The target was a DUF3352 domain-containing protein from Nocardioides.

Target sequence: MPVVVLLAAGCSDPADPVYPEDPDTSAISTEYDPSLEPSAAVLALVPSDATTLEVTDLDQLRLTLGFGFLNREASAAERARFWRALPKAATLSTGMLRPAAEELRAYGFGADDVAWEATYAGGADGWVMAFHDDVSMTQVEEAIRDRVGPLAGAVLDAERRVVTSAEPPEGDDSWAALEEVVDLVGQEANATYVERSCLPFDTVFGEGMEAQLAEAPRAALAALDPLEGFSVALGGSLATVKLGENRPDAFDRLRLDEVMPAIRPEFGAAFSRGVADPSTGRLGYDLQRPSAATALITDQHLPFAVCGD

Starting minibinder: MTRRLINLIKELRFSGLFDADEEEFREFLDSQPDQKLTEKQKEEYVELFRELRETPEFREERRKFRRRR

Here is the predicted structure of the unmutated complex.
Amino acid sequence: MPVVVLLAAGCSDPADPVYPEDPDTSAISTEYDPSLEPSAAVLALVPSDATTLEVTDLDQLRLTLGFGFLNREASAAERARFWRALPKAATLSTGMLRPAAEELRAYGFGADDVAWEATYAGGADGWVMAFHDDVSMTQVEEAIRDRVGPLAGAVLDAERRVVTSAEPPEGDDSWAALEEVVDLVGQEANATYVERSCLPFDTVFGEGMEAQLAEAPRAALAALDPLEGFSVALGGSLATVKLGENRPDAFDRLRLDEVMPAIRPEFGAAFSRGVADPSTGRLGYDLQRPSAATALITDQHLPFAVCGD
Amino acid sequence: MTRRLINLIKELRFSGLFDADEEEFREFLDSQPDQKLTEKQKEEYVELFRELRETPEFREERRKFRRRR
Repeated sequence: MPVVVLLAAGCSDPADPVYPEDPDTSAISTEYDPSLEPSAAVLALVPSDATTLEVTDLDQLRLTLGFGFLNREASAAERARFWRALPKAATLSTGMLRPAAEELRAYGFGADDVAWEATYAGGADGWVMAFHDDVSMTQVEEAIRDRVGPLAGAVLDAERRVVTSAEPPEGDDSWAALEEVVDLVGQEANATYVERSCLPFDTVFGEGMEAQLAEAPRAALAALDPLEGFSVALGGSLATVKLGENRPDAFDRLRLDEVMPAIRPEFGAAFSRGVADPSTGRLGYDLQRPSAATALITDQHLPFAVCGD
Repeated sequence: MTRRLINLIKELRFSGLFDADEEEFREFLDSQPDQKLTEKQKEEYVELFRELRETPEFREERRKFRRRR
């Protein structure tokens, strides 16, 4: 077996995490392009009044967990092993079609045929599912017509091979038209979380903690600029936070991690060895325990995204 | 590029196979311990690999791969 030691993993593990390249977002437009990373491609399908987006790239997860060739004809045991491994990985979904797997068998497709999926909330609530090339859109349409499980009431776009929970927005009414959101996505990742606001202090740190801050984190908190939105992209071994370009407060936001050991000790296991890059507005972390990172995201215990003045 | 070709590039990057010829790629497919592929599936992946090798995207990735080595 040829072994390629990734330059990042082999050369820099003891000293620094390797920053992923900042993705080129110039290709993102209001026209759906399935060749883009899922966090970028989905933006054309998210209504502009949503405030939260969670994207799970199931194909990326299959690759990073050692199931890169898993397909429709794999044994039931092989398929089950992937889904059993998934909760320990950096995922924001457990597979929307899984509860209906037995019923969907009659239609010839299921959760293993979904390439990526997303949920959005905070205004219009909904979801998006993208299917592999080898899935019959006629069978998907039939399952929708028959109102099978989560597909009840769903909308199929057979050309795009996408199912949505509701009619997708017109292009100018989608997240793809929002420059501040476009700048937050496109990182290759197992899962991506996007929030169009900052997080309240009490949500992140708990009630009563502001009065208990040590001097350094208190000064960092006081130095924060306003934050209009952020994203967290969870790879196999690295997490990338994007805050928007030109973030002079990036190091102050990194400093707030110091509060977490006393209140959320799992934070350092999830997001370790943090670094900041103010010019690109990014923070980078070693992702030691991916499942802890996804739990922190779900609960919004994210110190780097707290609201500033 | 199609989603299948994008996913294959990612697999080749992960597995370090940008210098592989078709026979070496076929042997890689034969060696998958947790993903038993049928002969039909292997032939489909070999055809996809052949298609991919003709793309400028693959050639660029291989050039990058060779430089890092």

All structures and effects here were computed by structure prediction, not measured, and may not reflect real binding.

The first mutant was K10G. Lys10, in the binder's first helix, formed a salt bridge with the target's Glu37, hydrogen bonded to Gln60 and lay against Glu188. Here's my read on K10G: probably a large loss in predicted affinity. The binder could no longer be placed reliably. Glycine likely gave up all those interactions and weakened the helix too.

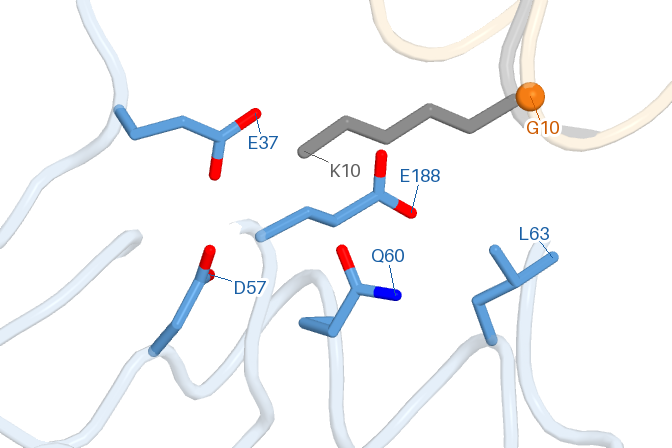
K10G overlaid on the earlier pose near the target's Glu37, Gln60 and Glu188, with the old side chain gray, the new one orange and target residues blue. Here and below, any dashes link polar atoms that lie close in one sampled model; a bond that most other predictions lack is treated as absent in the text.

G16Y changed a binder loop glycine that had no consistent contact with the target. Relative to the running best, still the starting design, it was predicted to make a much poorer binder. No dependable binding mode emerged. Lost contacts could not explain this, but the loop may have needed glycine's flexibility or lacked room for a ring.

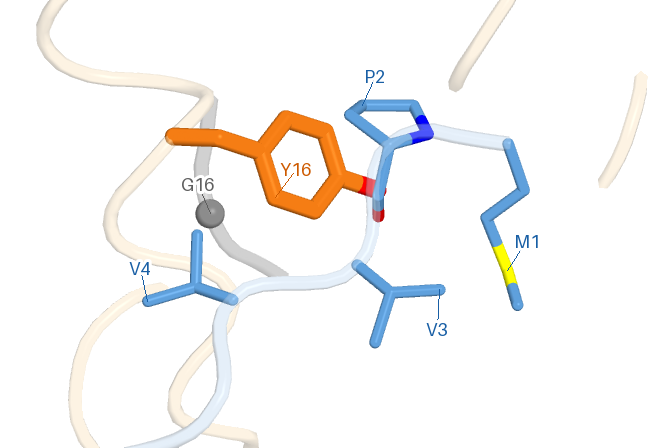
G16Y overlaid on the earlier pose, beside the target's Met1, Pro2, Val3 and Val4.

Next came S15V, at a serine in the binder's first helix that also made no steady contact. The predicted outcome was a loss of affinity. Val15 did not engage the target either, but the binder shifted. Its Phe28, Leu29 and Gln32 left the target's Phe69, while its Leu8 reached that ring. The effect looked indirect, perhaps because a branched side chain fitted this helix position poorly.

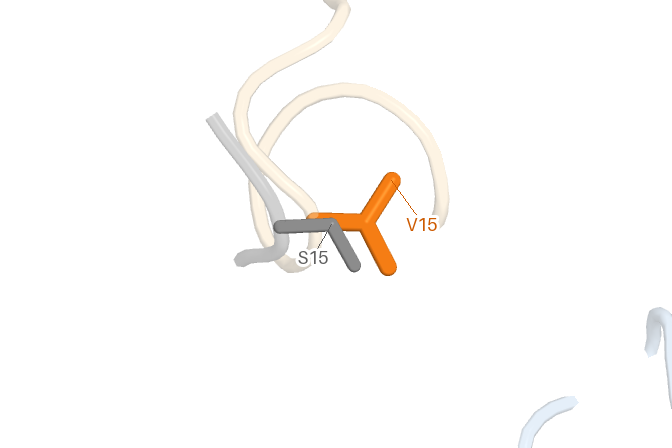
S15V, with no target residue near enough to be drawn.

D34E lengthened a binder loop residue whose backbone hydrogen bonded to the target's Arg81. The modeled complex suggested tighter binding, and this mutant became the running best. Glu34 kept that bond, added a salt bridge to Arg81 and nestled against the target's Gly66 and Phe67. The extra reach probably outweighed a hydrogen bond lost between the binder's Gln35 and Gly66.

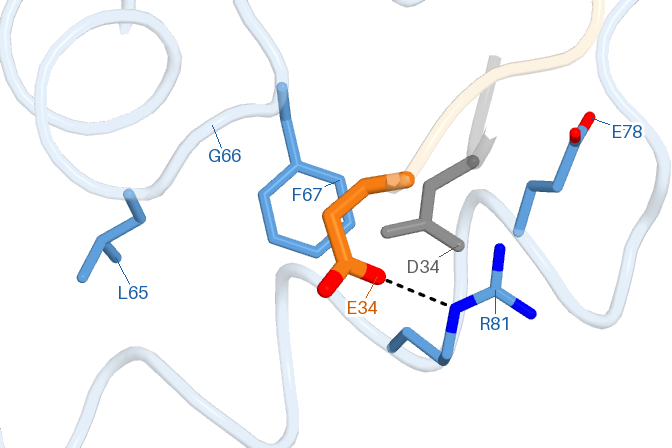
D34E beside the target's Gly66, Phe67 and Arg81.

K10R/E34A/L37F altered three binder contacts. Lys10 now paired with the target's Asp57 as well as Glu37, Glu34 met Gly66, Phe67 and Arg81, and the loop residue Leu37 rested against Phe69. The combination seemed to leave predicted affinity far lower, with no trustworthy placement of the binder. Arginine and phenylalanine may have been too bulky, or alanine too short, but their effects could not be separated.

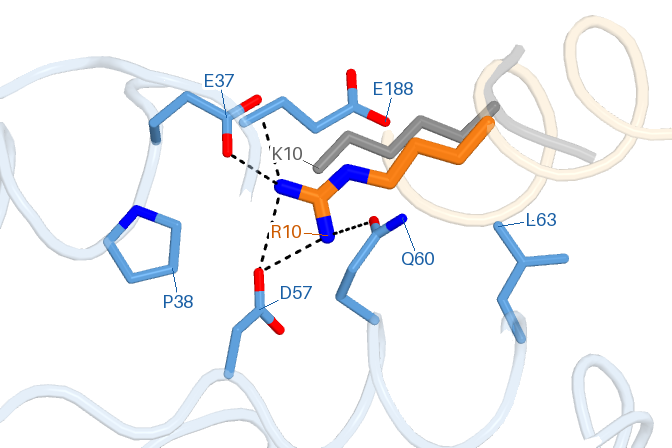
K10R near the target's Glu37, Asp57, Gln60 and Glu188.

In E11Q/S15T/E34D, the binder's Glu11 had lain against the target's Leu63 and Phe69, Ser15 had no steady partner, and Glu34 had touched Gly66, Phe67 and Arg81. This yielded a binder expected to grip less firmly than the running best. Gln11 kept the same neighbors and Thr15 found none. Asp34 held Arg81 but lost Gly66 and Phe67, and the binder's Lys10 and Gln32 lost Asp57 and Phe69, respectively. Shortening residue 34 was a plausible cause, though the other mutations may have contributed.

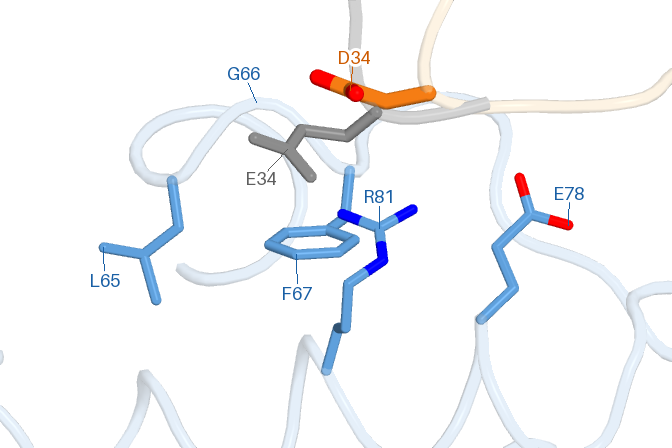
E34D beside the target's Gly66, Phe67 and Arg81.

Q35I replaced a binder loop glutamine that touched the target's Phe67 and Phe69 and hydrogen bonded to the backbone of Gly68 and Phe69. My read on the prediction was a gain in affinity, and the mutation was carried forward. Ile35 gave up the hydrogen bonds but sat against Phe67, Phe69 and Leu70. On so greasy a patch, burying hydrocarbon was probably worth more than polar bonds that compete with water.

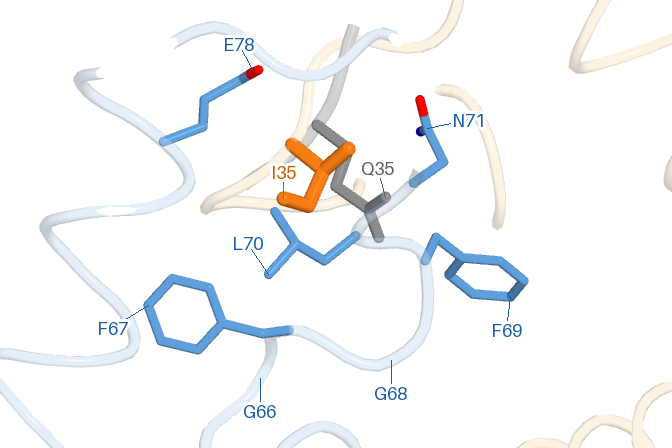
Q35I among the target's Phe67, Gly68, Phe69 and Leu70.

R13F swapped out an arginine in the binder's first helix that formed a salt bridge with the target's Glu188. Relative to the running best, the mutant was predicted to be a far poorer binder. Its position on the target became uncertain. A phenyl ring offers a carboxylate no charge partner, so the salt bridge was likely an important anchor.

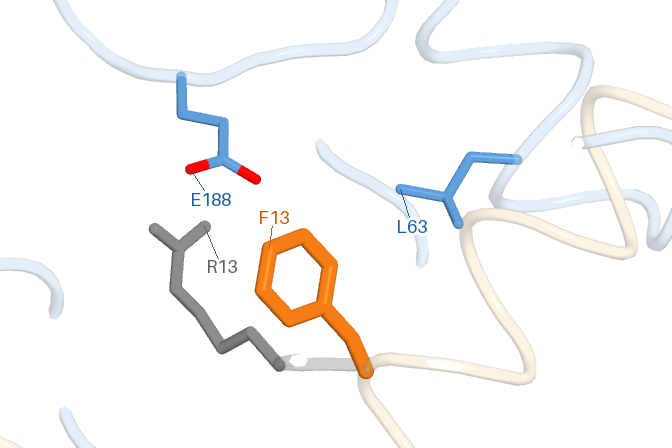
R13F overlaid on the earlier pose near the target's Leu63 and Glu188.

N7Q extended Asn7, which hydrogen bonded to the target's Asp59 from the same binder helix. The predicted result was lower affinity. Gln7 touched Asp59 and Phe69 but made no hydrogen bond. The binder moved, gaining a salt bridge from its Arg4 to the target's Asp133 while its Phe28, Leu29 and Gln32 came off Phe69. The amide apparently needed asparagine's shorter reach.

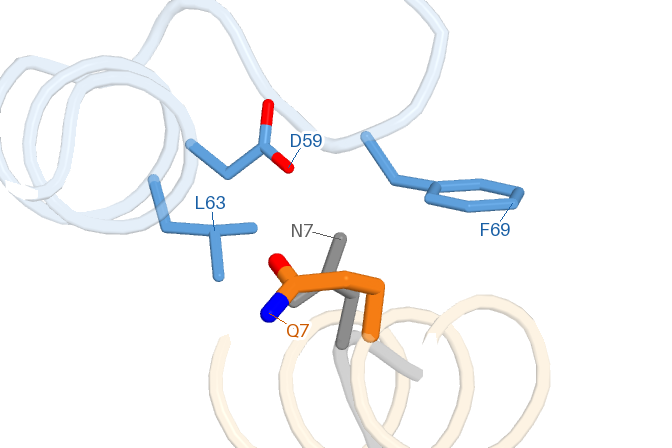
N7Q near the target's Asp59, Leu63 and Phe69.

E34N revisited the binder's Glu34, which at this point touched the target's Phe67 and held Arg81 through both its backbone and a salt bridge. The modeled complex pointed to tighter binding, making this the running best. Asn34 lost the salt bridge, kept the other two contacts and hydrogen bonded to the backbone of Gly66. Unlike aspartate, both glutamate and asparagine engaged this target loop, which suggested that fitting it mattered more than charge.

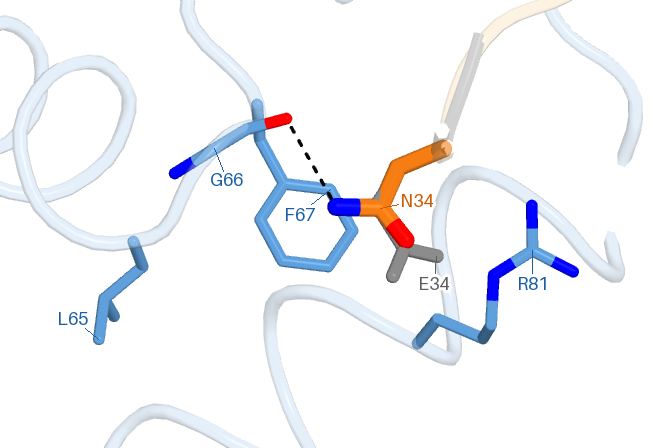
E34N beside the target's Gly66, Phe67 and Arg81.

L29F/L37I/Y45G changed binder residues in the second helix, the following loop and the third helix, all touching the target's Phe69. It appeared to leave computed affinity much lower. None of the replacements contacted Phe69, and Ile37 only grazed the target's Asn71. As the binder shifted, its Phe28 also left Phe69, and its Asn34 lost Gly66 and Phe67. Dismantling the pocket around Phe69 was the likely cause, although no single mutation could be blamed.

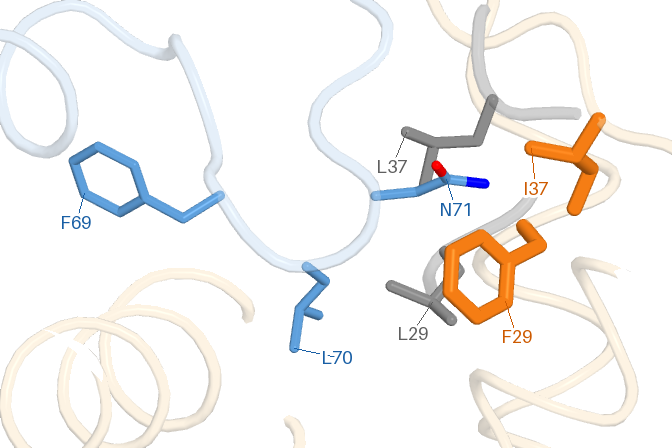
L37I and L29F near the target's Phe69, Leu70 and Asn71.

In F14L/F28V/Q32W, the binder's Phe14 had leaned on the target's Leu63 and Thr64, while Phe28 and Gln32 had bordered Phe69. This yielded a binder predicted to grip far less firmly. Leu14 and Trp32 kept their predecessors' partners, but Val28 lost Phe69, which the binder's Phe25 now reached. A reshaped pocket may have been responsible, though the contacts changed little for so large a drop.

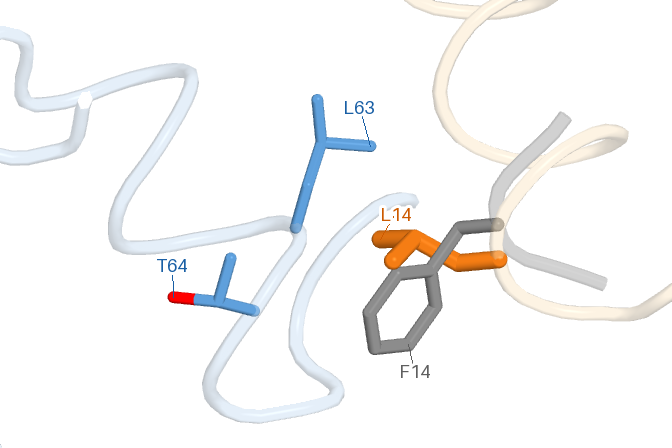
F14L beside the target's Leu63 and Thr64.

F14M/Q41E/E44K again replaced the binder's Phe14, next to the target's Leu63 and Thr64. In the binder's third helix, Gln41 had hydrogen bonded to the target's Asn71 and Glu73, while Glu44 had no steady contact. My read here was a predicted gain in affinity, and all three were kept. Met14 touched only Leu63, Glu41 lay against Glu73 without those hydrogen bonds, and Lys44 had no partner. These contacts did not explain the gain. It may have come from elsewhere, since the binder's Arg4 formed a salt bridge with Asp133 and its Leu8 reached Phe69.

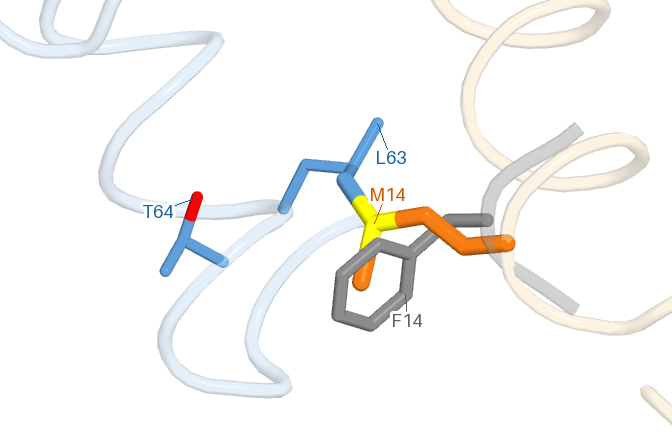
F14M beside the target's Leu63 and Thr64.

R3S shortened an arginine in the binder's first helix that formed salt bridges with the target's Asp57 and Asp59. Relative to the running best, it made a poorer binder in the prediction. Ser3 merely brushed the target's Asp133, and probably lacked both the length and the charge to hold the acidic pair.

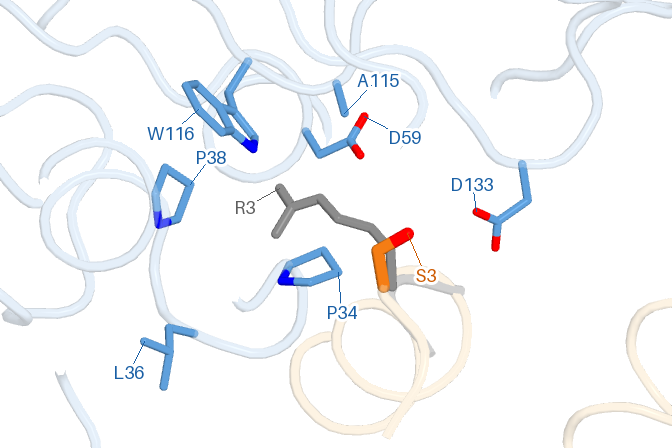
R3S near the target's Leu36, Asp59 and Asp133.

The best design overall carried F14M/D34N/Q35I/Q41E/E44K. It had a confidently modeled interface and was predicted to bind far better than the start.

Final sequence: MTRRLINLIKELRMSGLFDADEEEFREFLDSQPNIKLTEKEKEKYVELFRELRETPEFREERRKFRRRR

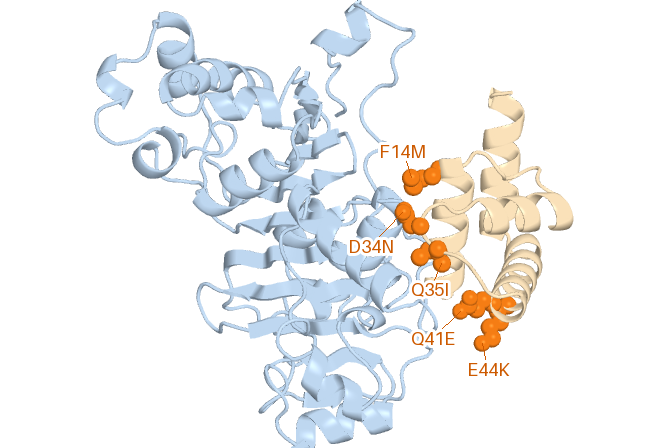
The final complex, with the target pale blue, the binder pale orange and side chains that differ from the start as orange spheres.

For this target, the predictions favored a binder that served two surfaces. The acidic one called for long, positive side chains on the first helix: Arg3 for the target's Asp57 and Asp59, Lys10 for Glu37, and Arg13 for Glu188, with a short amide at binder position 7 bonding to Asp59. The hydrophobic one centered on the target's Phe69, enclosed by the binder's Leu8, Phe28, Leu29, Gln32, Leu37 and Tyr45. Beside it, the predictions preferred nonpolar isoleucine at binder position 35 and an asparagine at 34 that could bond to the target's backbone.

They argued against removing those positive charges, lengthening Asn7 or remodeling several walls of the Phe69 pocket at once. They also disfavored valine at binder position 15 and tyrosine at 16, even though neither original residue steadily touched the target.